The target is a DUF4280 domain-containing protein from Actinomycetes.

Target sequence: MSGNLVNGGTSISCPHGGRVVPASAPSSSGVRADGHPVPTAADVFTVVGCRHTVGGVRHPCATVRWTPARGGVLIDGSPVLLDTTPALCFSAALVPQGPPVVAAGASRGVSSR

Starting binder: DDFLKRIEKKFNEKGYNAIIEKKGDIVILEIKDPKTKTTITSEFSLPELYDVLKILEQIFGIEFN

Predicted complex (target, then binder):
Amino acid sequence: MSGNLVNGGTSISCPHGGRVVPASAPSSSGVRADGHPVPTAADVFTVVGCRHTVGGVRHPCATVRWTPARGGVLIDGSPVLLDTTPALCFSAALVPQGPPVVAAGASRGVSSR
Amino acid sequence: DDFLKRIEKKFNEKGYNAIIEKKGDIVILEIKDPKTKTTITSEFSLPELYDVLKILEQIFGIEFN
């Protein structure tokens, strides 16, 4: 379970450059980190601006599904998300598109020390 | 374990209801916020303690030395 906490300020993208954002305010709205809400696996994430095509047919990423490991930190029974949490992006037809890219940028990765 | 008790005390000083138990190699932690009624829990092996504390520091804004 190592990694840095994902919050509303974390930069996340799909494999095709679309932006991954929470679809609505996280259900655990009383929990914040660095002034941002802390999402969990119970929250819905959508992809905005993905322009992926296959053979000229549009198959943009639409949603993200997280698969948190056992033994994580839970908020009201729902696991928090880390930059190391396994995940997949999906099209509107629920076709897997590849994992999201979570920015493990220097500003967040180093701060855990 | 004195370190686990210090962590509990730190949370309680901040107004949370924290319980941390060790069962063999497994640590079970429950932190309740009485104002928001949010419950934060974790079950982890003792070698993972530092990693879990880093996450809790990020959530609560508390430092554990």
């Amino acid at each position: 379970m190592s990694g840095n906490l994902v919050n509303g300020g974390t930069s996340i993208s799909c494999p095709h450059g679309g932006r991954v954002v929470p679809a609505s305010a996280p259900s655990s709205s009383g929990v914040r980190a660095d002034g941002h809400p802390v999402p969990t696996a119970a929250d819905v994430f959508t992809v905005v601006g993905c322009r992926h095509t296959v053979g000229g047919v549009r198959h943009p990423c639409a949603t993200v599904r997280w698969t948190p490991a056992r033994g994580g930190v839970l908020i009201d029974g729902s696991p928090v998300l880390l930059d190391t949490t396994p995940a997949l992006c999906f099209s509107a037809a629920l076709v897997p598109q590849g994992p999201p890219v979570v920015a493990a940028g220097a500003s967040r990765g180093v701060s855990s020390r | 374990d004195d370190f686990l008790k210090r962590i509990e005390k730190k949370f309680n000083e901040k107004g949370y209801n924290a319980i941390i138990e060790k069962k063999g190699d497994i640590v079970i932690l429950e932190i309740k916020d009485p104002k928001t009624k949010t419950t934060i829990t974790s079950e982890f092996s003792l070698p993972e303690l530092y990693d879990v504390l880093k996450i809790l520091e990020q959530i609560f804004g508390i430092e554990f030395n």

All structures and outcomes here come from structure prediction rather than measurement, so real binding may differ.

## Design 1: V52T and I59E

With V52T and I59E together, computed binding goes down sharply from the starting binder, which remains the reference. Both positions lie in the binder's second helix, where V52 grazes target V73 and I59 rests against target L5. The variant has no reliable pose. Putting polar groups, one of them charged, beside hydrophobic target residues is a likely cause, though the two effects cannot be separated.

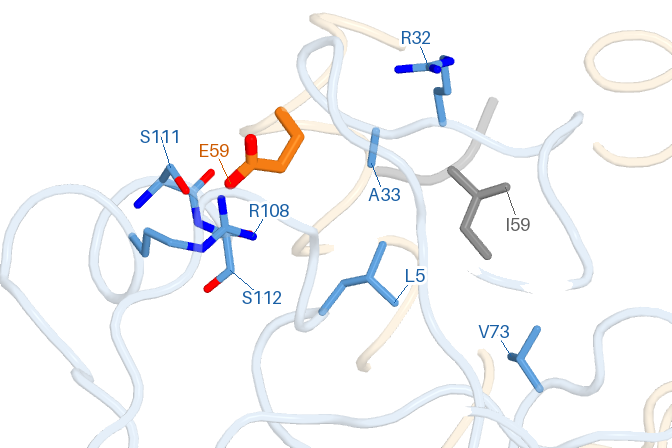
I59E overlaid on the reference pose near target L5, A33 and V73, with the old side chain gray, the new one orange and target residues blue. Dashes in these pictures mark polar contacts in a single prediction; the text counts only contacts that most of the models share.

## Design 2: K32Y and I59L

The combination of K32Y and I59L ranks better and becomes the reference. Position 32, on the binder's second strand, makes no consistent target contact as either residue. L59 keeps the contact with target L5 and adds V38, while binder T36 now meets target G30. Leucine branches farther from the backbone than isoleucine, which may suit this hydrophobic patch, but an indirect contribution from Y32 is also possible.

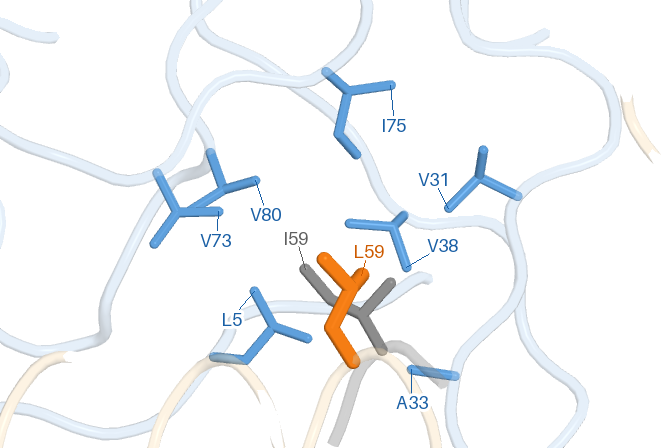
I59L among target L5, V31, A33, V38 and I75.

## Design 3: E57P

E57P gives a much poorer predicted binder and is discarded. Neither side chain at this second-helix position engages the target steadily, yet neighboring Q58 loses its hydrogen bond to target N4. Proline lacks the backbone NH that a helix needs, so it probably distorts the segment that presents Q58 and L59.

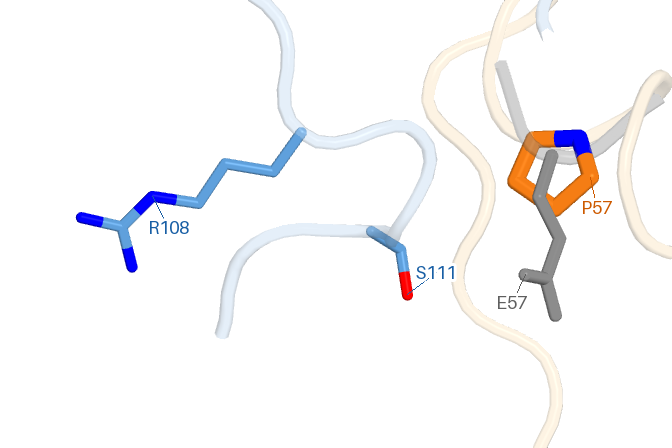
E57P with target R108 and S111.

## Design 4: E63D

Computed binding is essentially unchanged by E63D, and the reference stays. This loop residue near the binder's C-terminus has no lasting contact with the target before or after, so shortening it while keeping its charge seems to matter little.

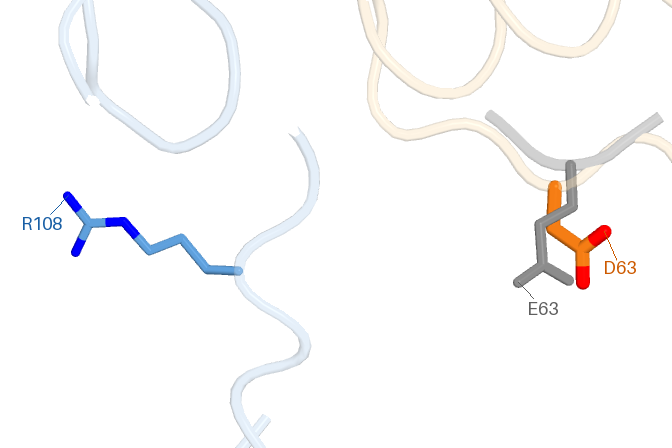
E63D with target R108.

## Design 5: I40F

I40F outperforms the reference in silico and is carried forward. Position 40 is on the binder's third strand, which pairs with the target backbone at L74 and D76. In the reference, I40 only brushes target V73, L74 and I75, whereas F40 packs against V31 and I75. The larger ring appears to fill hydrophobic space that isoleucine leaves open, outweighing the loss of the contact between binder T36 and target G30.

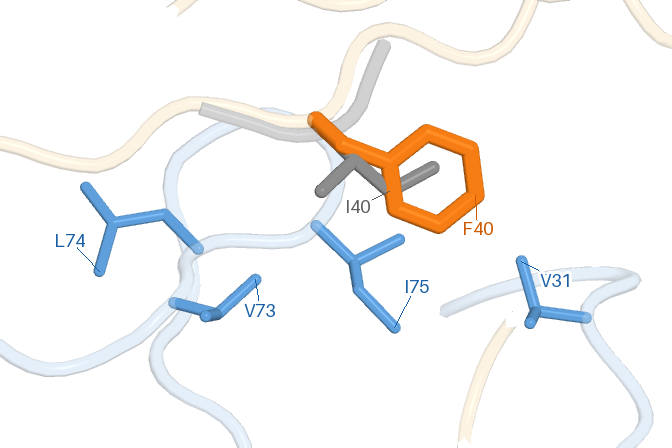
I40F beside target V31, V73, L74 and I75.

## Design 6: E48I and Q58W

Pairing E48I with Q58W ranks far worse, so neither is kept. In the second helix, E48 lightly touches target R70, while I48 skims M1 and G71 instead. Q58 hydrogen-bonds to target N4 and the backbone of L5; W58 lies against G3, N4, L5 and R108 but makes neither bond. Binder K54 also loses its hydrogen bond to N4.

New packing appears elsewhere, with binder F44 on target G71 and binder V52 and I55 on target M1. This extra contact may be a poor exchange for the polar interactions, although either substitution could be responsible.

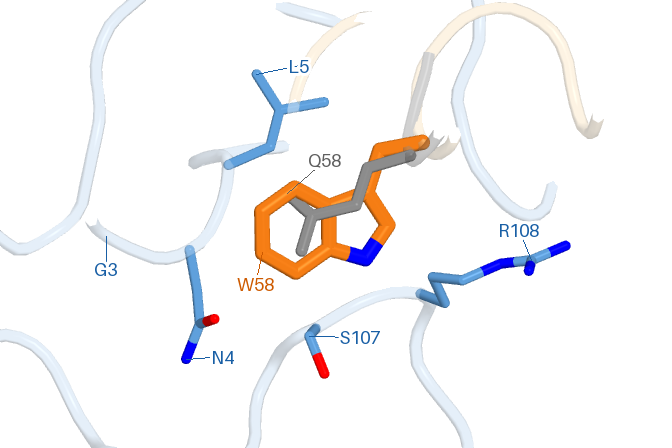
Q58W beside target G3, N4, L5 and R108.

## Design 7: F40V

Computed binding goes down steeply with F40V, and the reference keeps F40. The pose shifts: position 40 leaves target V31 and I75 for H59 and V95, and binder K54 no longer bonds to target N4. Valine is presumably too small to anchor the strand at the original site.

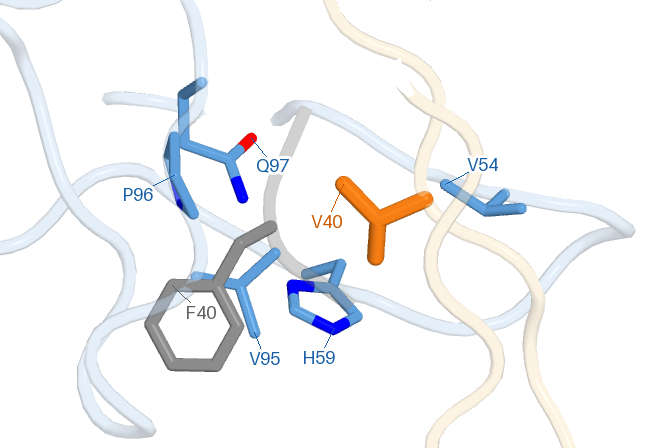
F40V near target H59, V95 and P96, with the reference binder superimposed on the variant's pose.

## Design 8: D51N and L59A

The design carrying D51N and L59A underperforms badly in silico and is dropped. In the reference, these second-helix residues contact the target at S2 (D51) and at L5 and V38 (L59), but the variant cannot be placed with confidence. Alanine removes most of a hydrophobic side chain and asparagine removes a charge, and either loss could contribute.

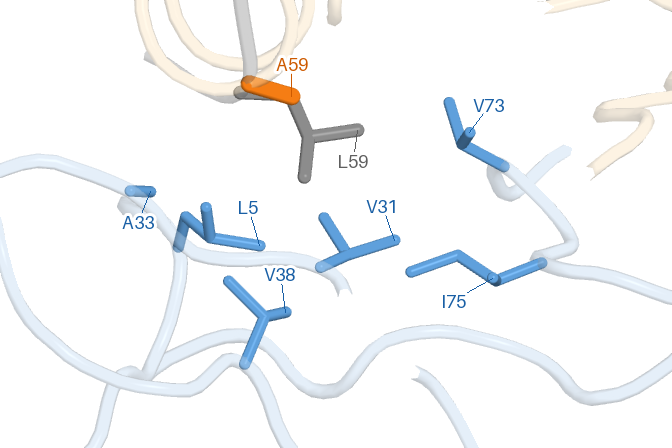
L59A overlaid on the reference pose near target L5, V31, V38 and I75.

## Design 9: F11L

F11L ranks far worse and is not retained. F11, in the binder's first helix, has no steady contact with the target, yet its replacement leaves no dependable pose. Interface contacts do not explain this. The ring may support the binder's own core, helping to hold the strand and second helix in position.

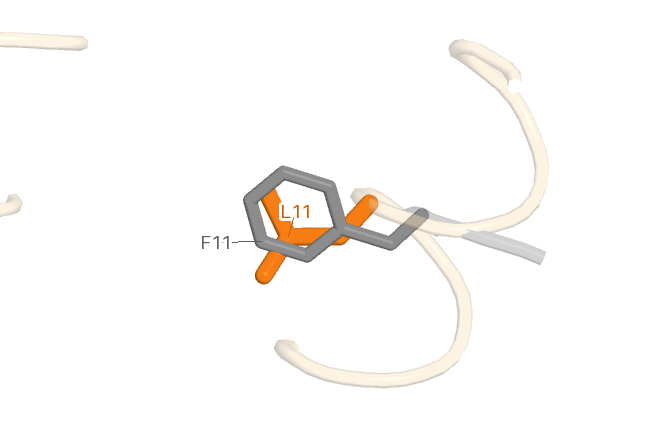
F11L overlaid on the reference pose, with no target residue close enough to draw.

## Design 10: F40L and E48K

F40L with E48K makes a poorer predicted binder, leaving the reference in place. L40 packs against target V73 rather than V31 and I75, and binder L56 loses its own contact with V73. K48 just reaches target M1, where E48 sat near R70. A smaller side chain at 40 and a reversed charge at 48 are both plausible liabilities.

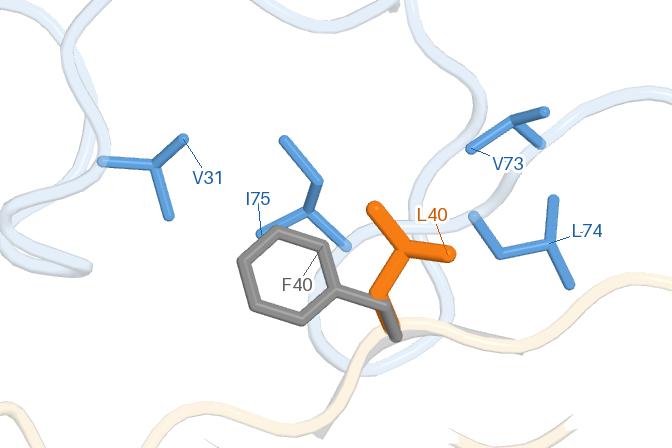
F40L beside target V31, V73, L74 and I75.

## Design 11: E48N

With E48N alone, computed binding goes down by a wide margin, so E48 stays. The binder adopts a different pose, in which N48 hydrogen-bonds to the backbone of target S29 and packs against V31. These contacts belong to another arrangement and do not add to the original interface. E48 touches target R70 only lightly, but attraction between their charges may help orient the binder.

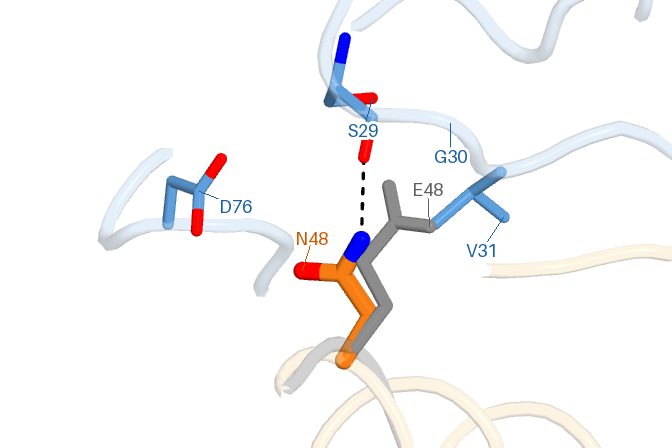
E48N near target S29, G30, V31 and D76, with the reference binder superimposed on the variant's pose.

## Design 12: E48P

E48P falls far short of the reference in silico and is set aside. P48 has no consistent target contact. Farther along the helix, binder K54 and Q58 both lose their hydrogen bonds to target N4, though Q58 gains one to the G3 backbone. Proline could alter how the helix starts, and like every other replacement at 48 it removes the negative charge near target R70.

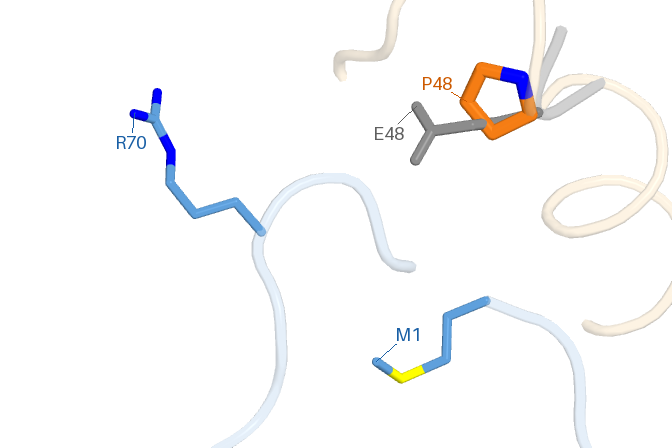
E48P with target M1 and R70.

## Design 13: E43A and L59M

Together, E43A and L59M rank far worse, and the reference is unchanged. E43, on the third strand, has only a glancing contact with target G71, while L59 packs against target L5 and V38. No trustworthy pose emerges for the variant. Flexible methionine may fit the patch less snugly than leucine, but the loss of E43 could matter just as much.

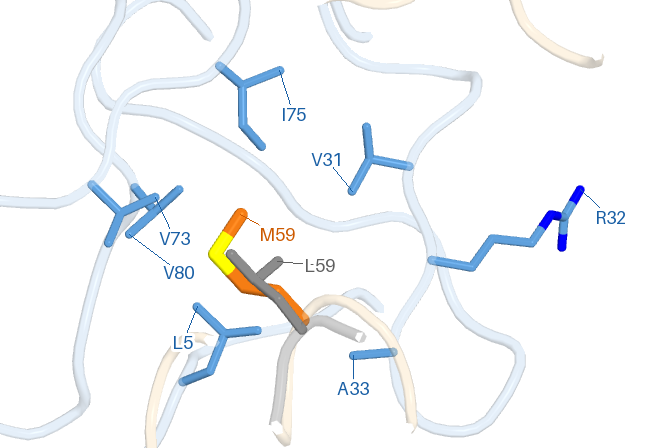
L59M near target L5, V31, A33 and I75.

## Design 14: I55V

I55V yields a better predicted binder, which takes over as the reference. In the second helix, I55 packs against target N4, V73 and L82. V55 keeps the two hydrophobic partners and no longer touches N4. Removing one carbon may relieve crowding beside that polar residue and let the helix settle more comfortably.

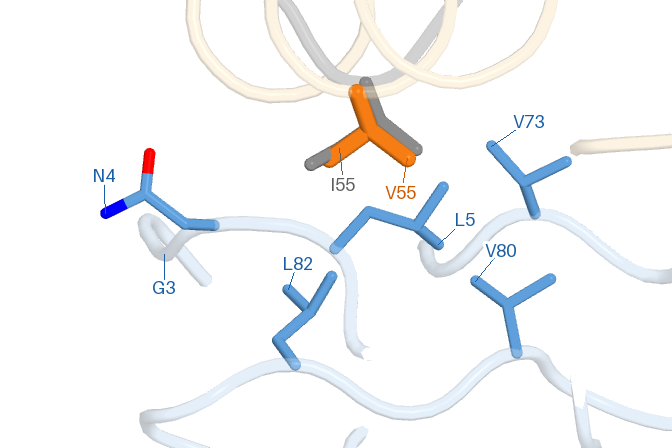
I55V among target N4, L5, V73 and L82.

## Design 15: T39K

T39K ranks about level with the reference and is not adopted. Both threonine and lysine hydrogen-bond to target D76 through the backbone of the third strand, which probably explains why the side chain matters little. The added positive charge brings no evident benefit despite the nearby aspartate.

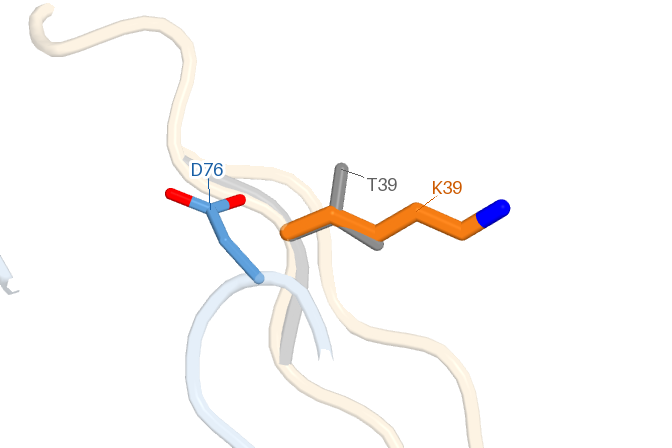
T39K beside target D76.

## Design 16: D51T

Computed binding goes down with D51T, so D51 is retained. Both residues pack against target S2, and the contacts offer no clear explanation. Aspartate's charge may be useful near the target's N-terminus, or beta-branched threonine may sit less well in the helix.

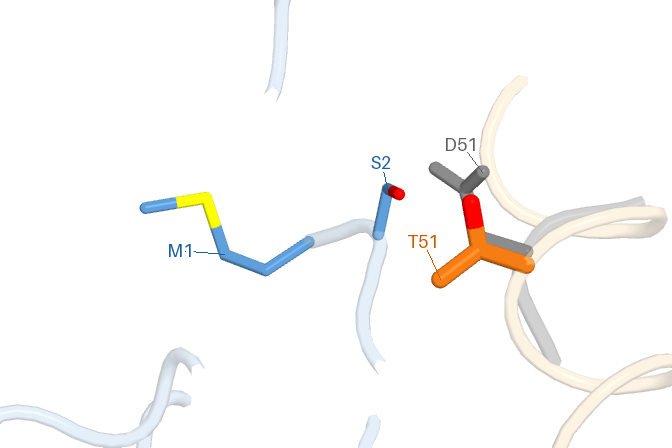
D51T beside target M1 and S2.

## Design 17: G61A

G61A performs much like the reference in silico, and the reference stands. This position in the loop after the second helix makes no persistent target contact as either residue, and it seems to accommodate the added methyl group.

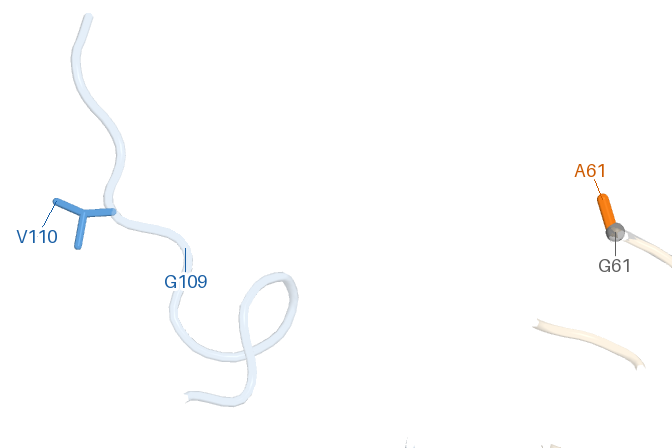
G61A with target G109 and V110.

## Design 18: S42D

S42D is a far poorer predicted binder and is rejected. On the third strand, S42 hydrogen-bonds to the backbone of target G72 and packs against V73; with aspartate there is no convincing pose. The serine hydroxyl can donate a hydrogen bond to a backbone carbonyl, which a charged carboxylate cannot. Aspartate would also place that charge against a hydrophobic side chain.

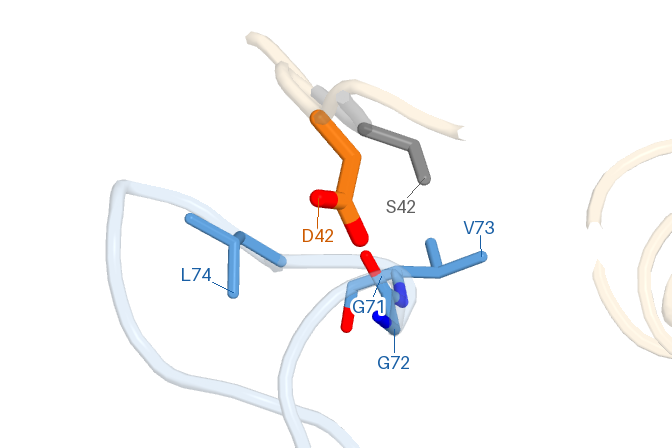
S42D overlaid on the reference pose near target G71, G72, V73 and L74.

## What the predictions favor

The best binder is design 14, which carries K32Y, I40F, I55V and I59L. It ranks far better than the starting binder and has a confidently predicted interface.

Final sequence: DDFLKRIEKKFNEKGYNAIIEKKGDIVILEIYDPKTKTTFTSEFSLPELYDVLKVLEQLFGIEFN

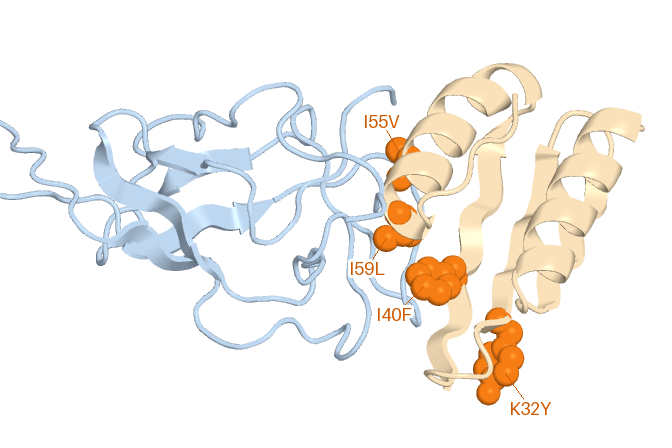
The final complex, with the target pale blue, the binder pale orange and side chains that differ from the start as orange spheres.

The predictions favor a binder that meets this target's loops with one strand and one helix. The strand pairs through the backbones of T39 and T41 with target D76 and L74, and position 39 accepts lysine as readily as threonine. Position 40 does best with a large aromatic ring that, alongside T38, covers target V31 and also reaches I75. Position 42 favors a small hydrogen-bond donor for the target G72 backbone.

The helix supplies aliphatic side chains: a compact V55 against target V73 and L82, L56 against V73, and L59 against L5 and V38. Leucine is the best-supported choice at 59, although that position was never changed alone. Around this hydrophobic center, the predictions favor keeping Q58 for its hydrogen bonds to target N4 and the L5 backbone, D51 beside target S2, and E48 near target R70.

The changes to avoid are a smaller residue at 40, a negative charge at 42, proline in the second helix, and replacement of the acidic residues at 48 and 51. Binder F11 is also worth preserving despite lying outside the interface, whereas loop positions 61 and 63 tolerate conservative substitutions.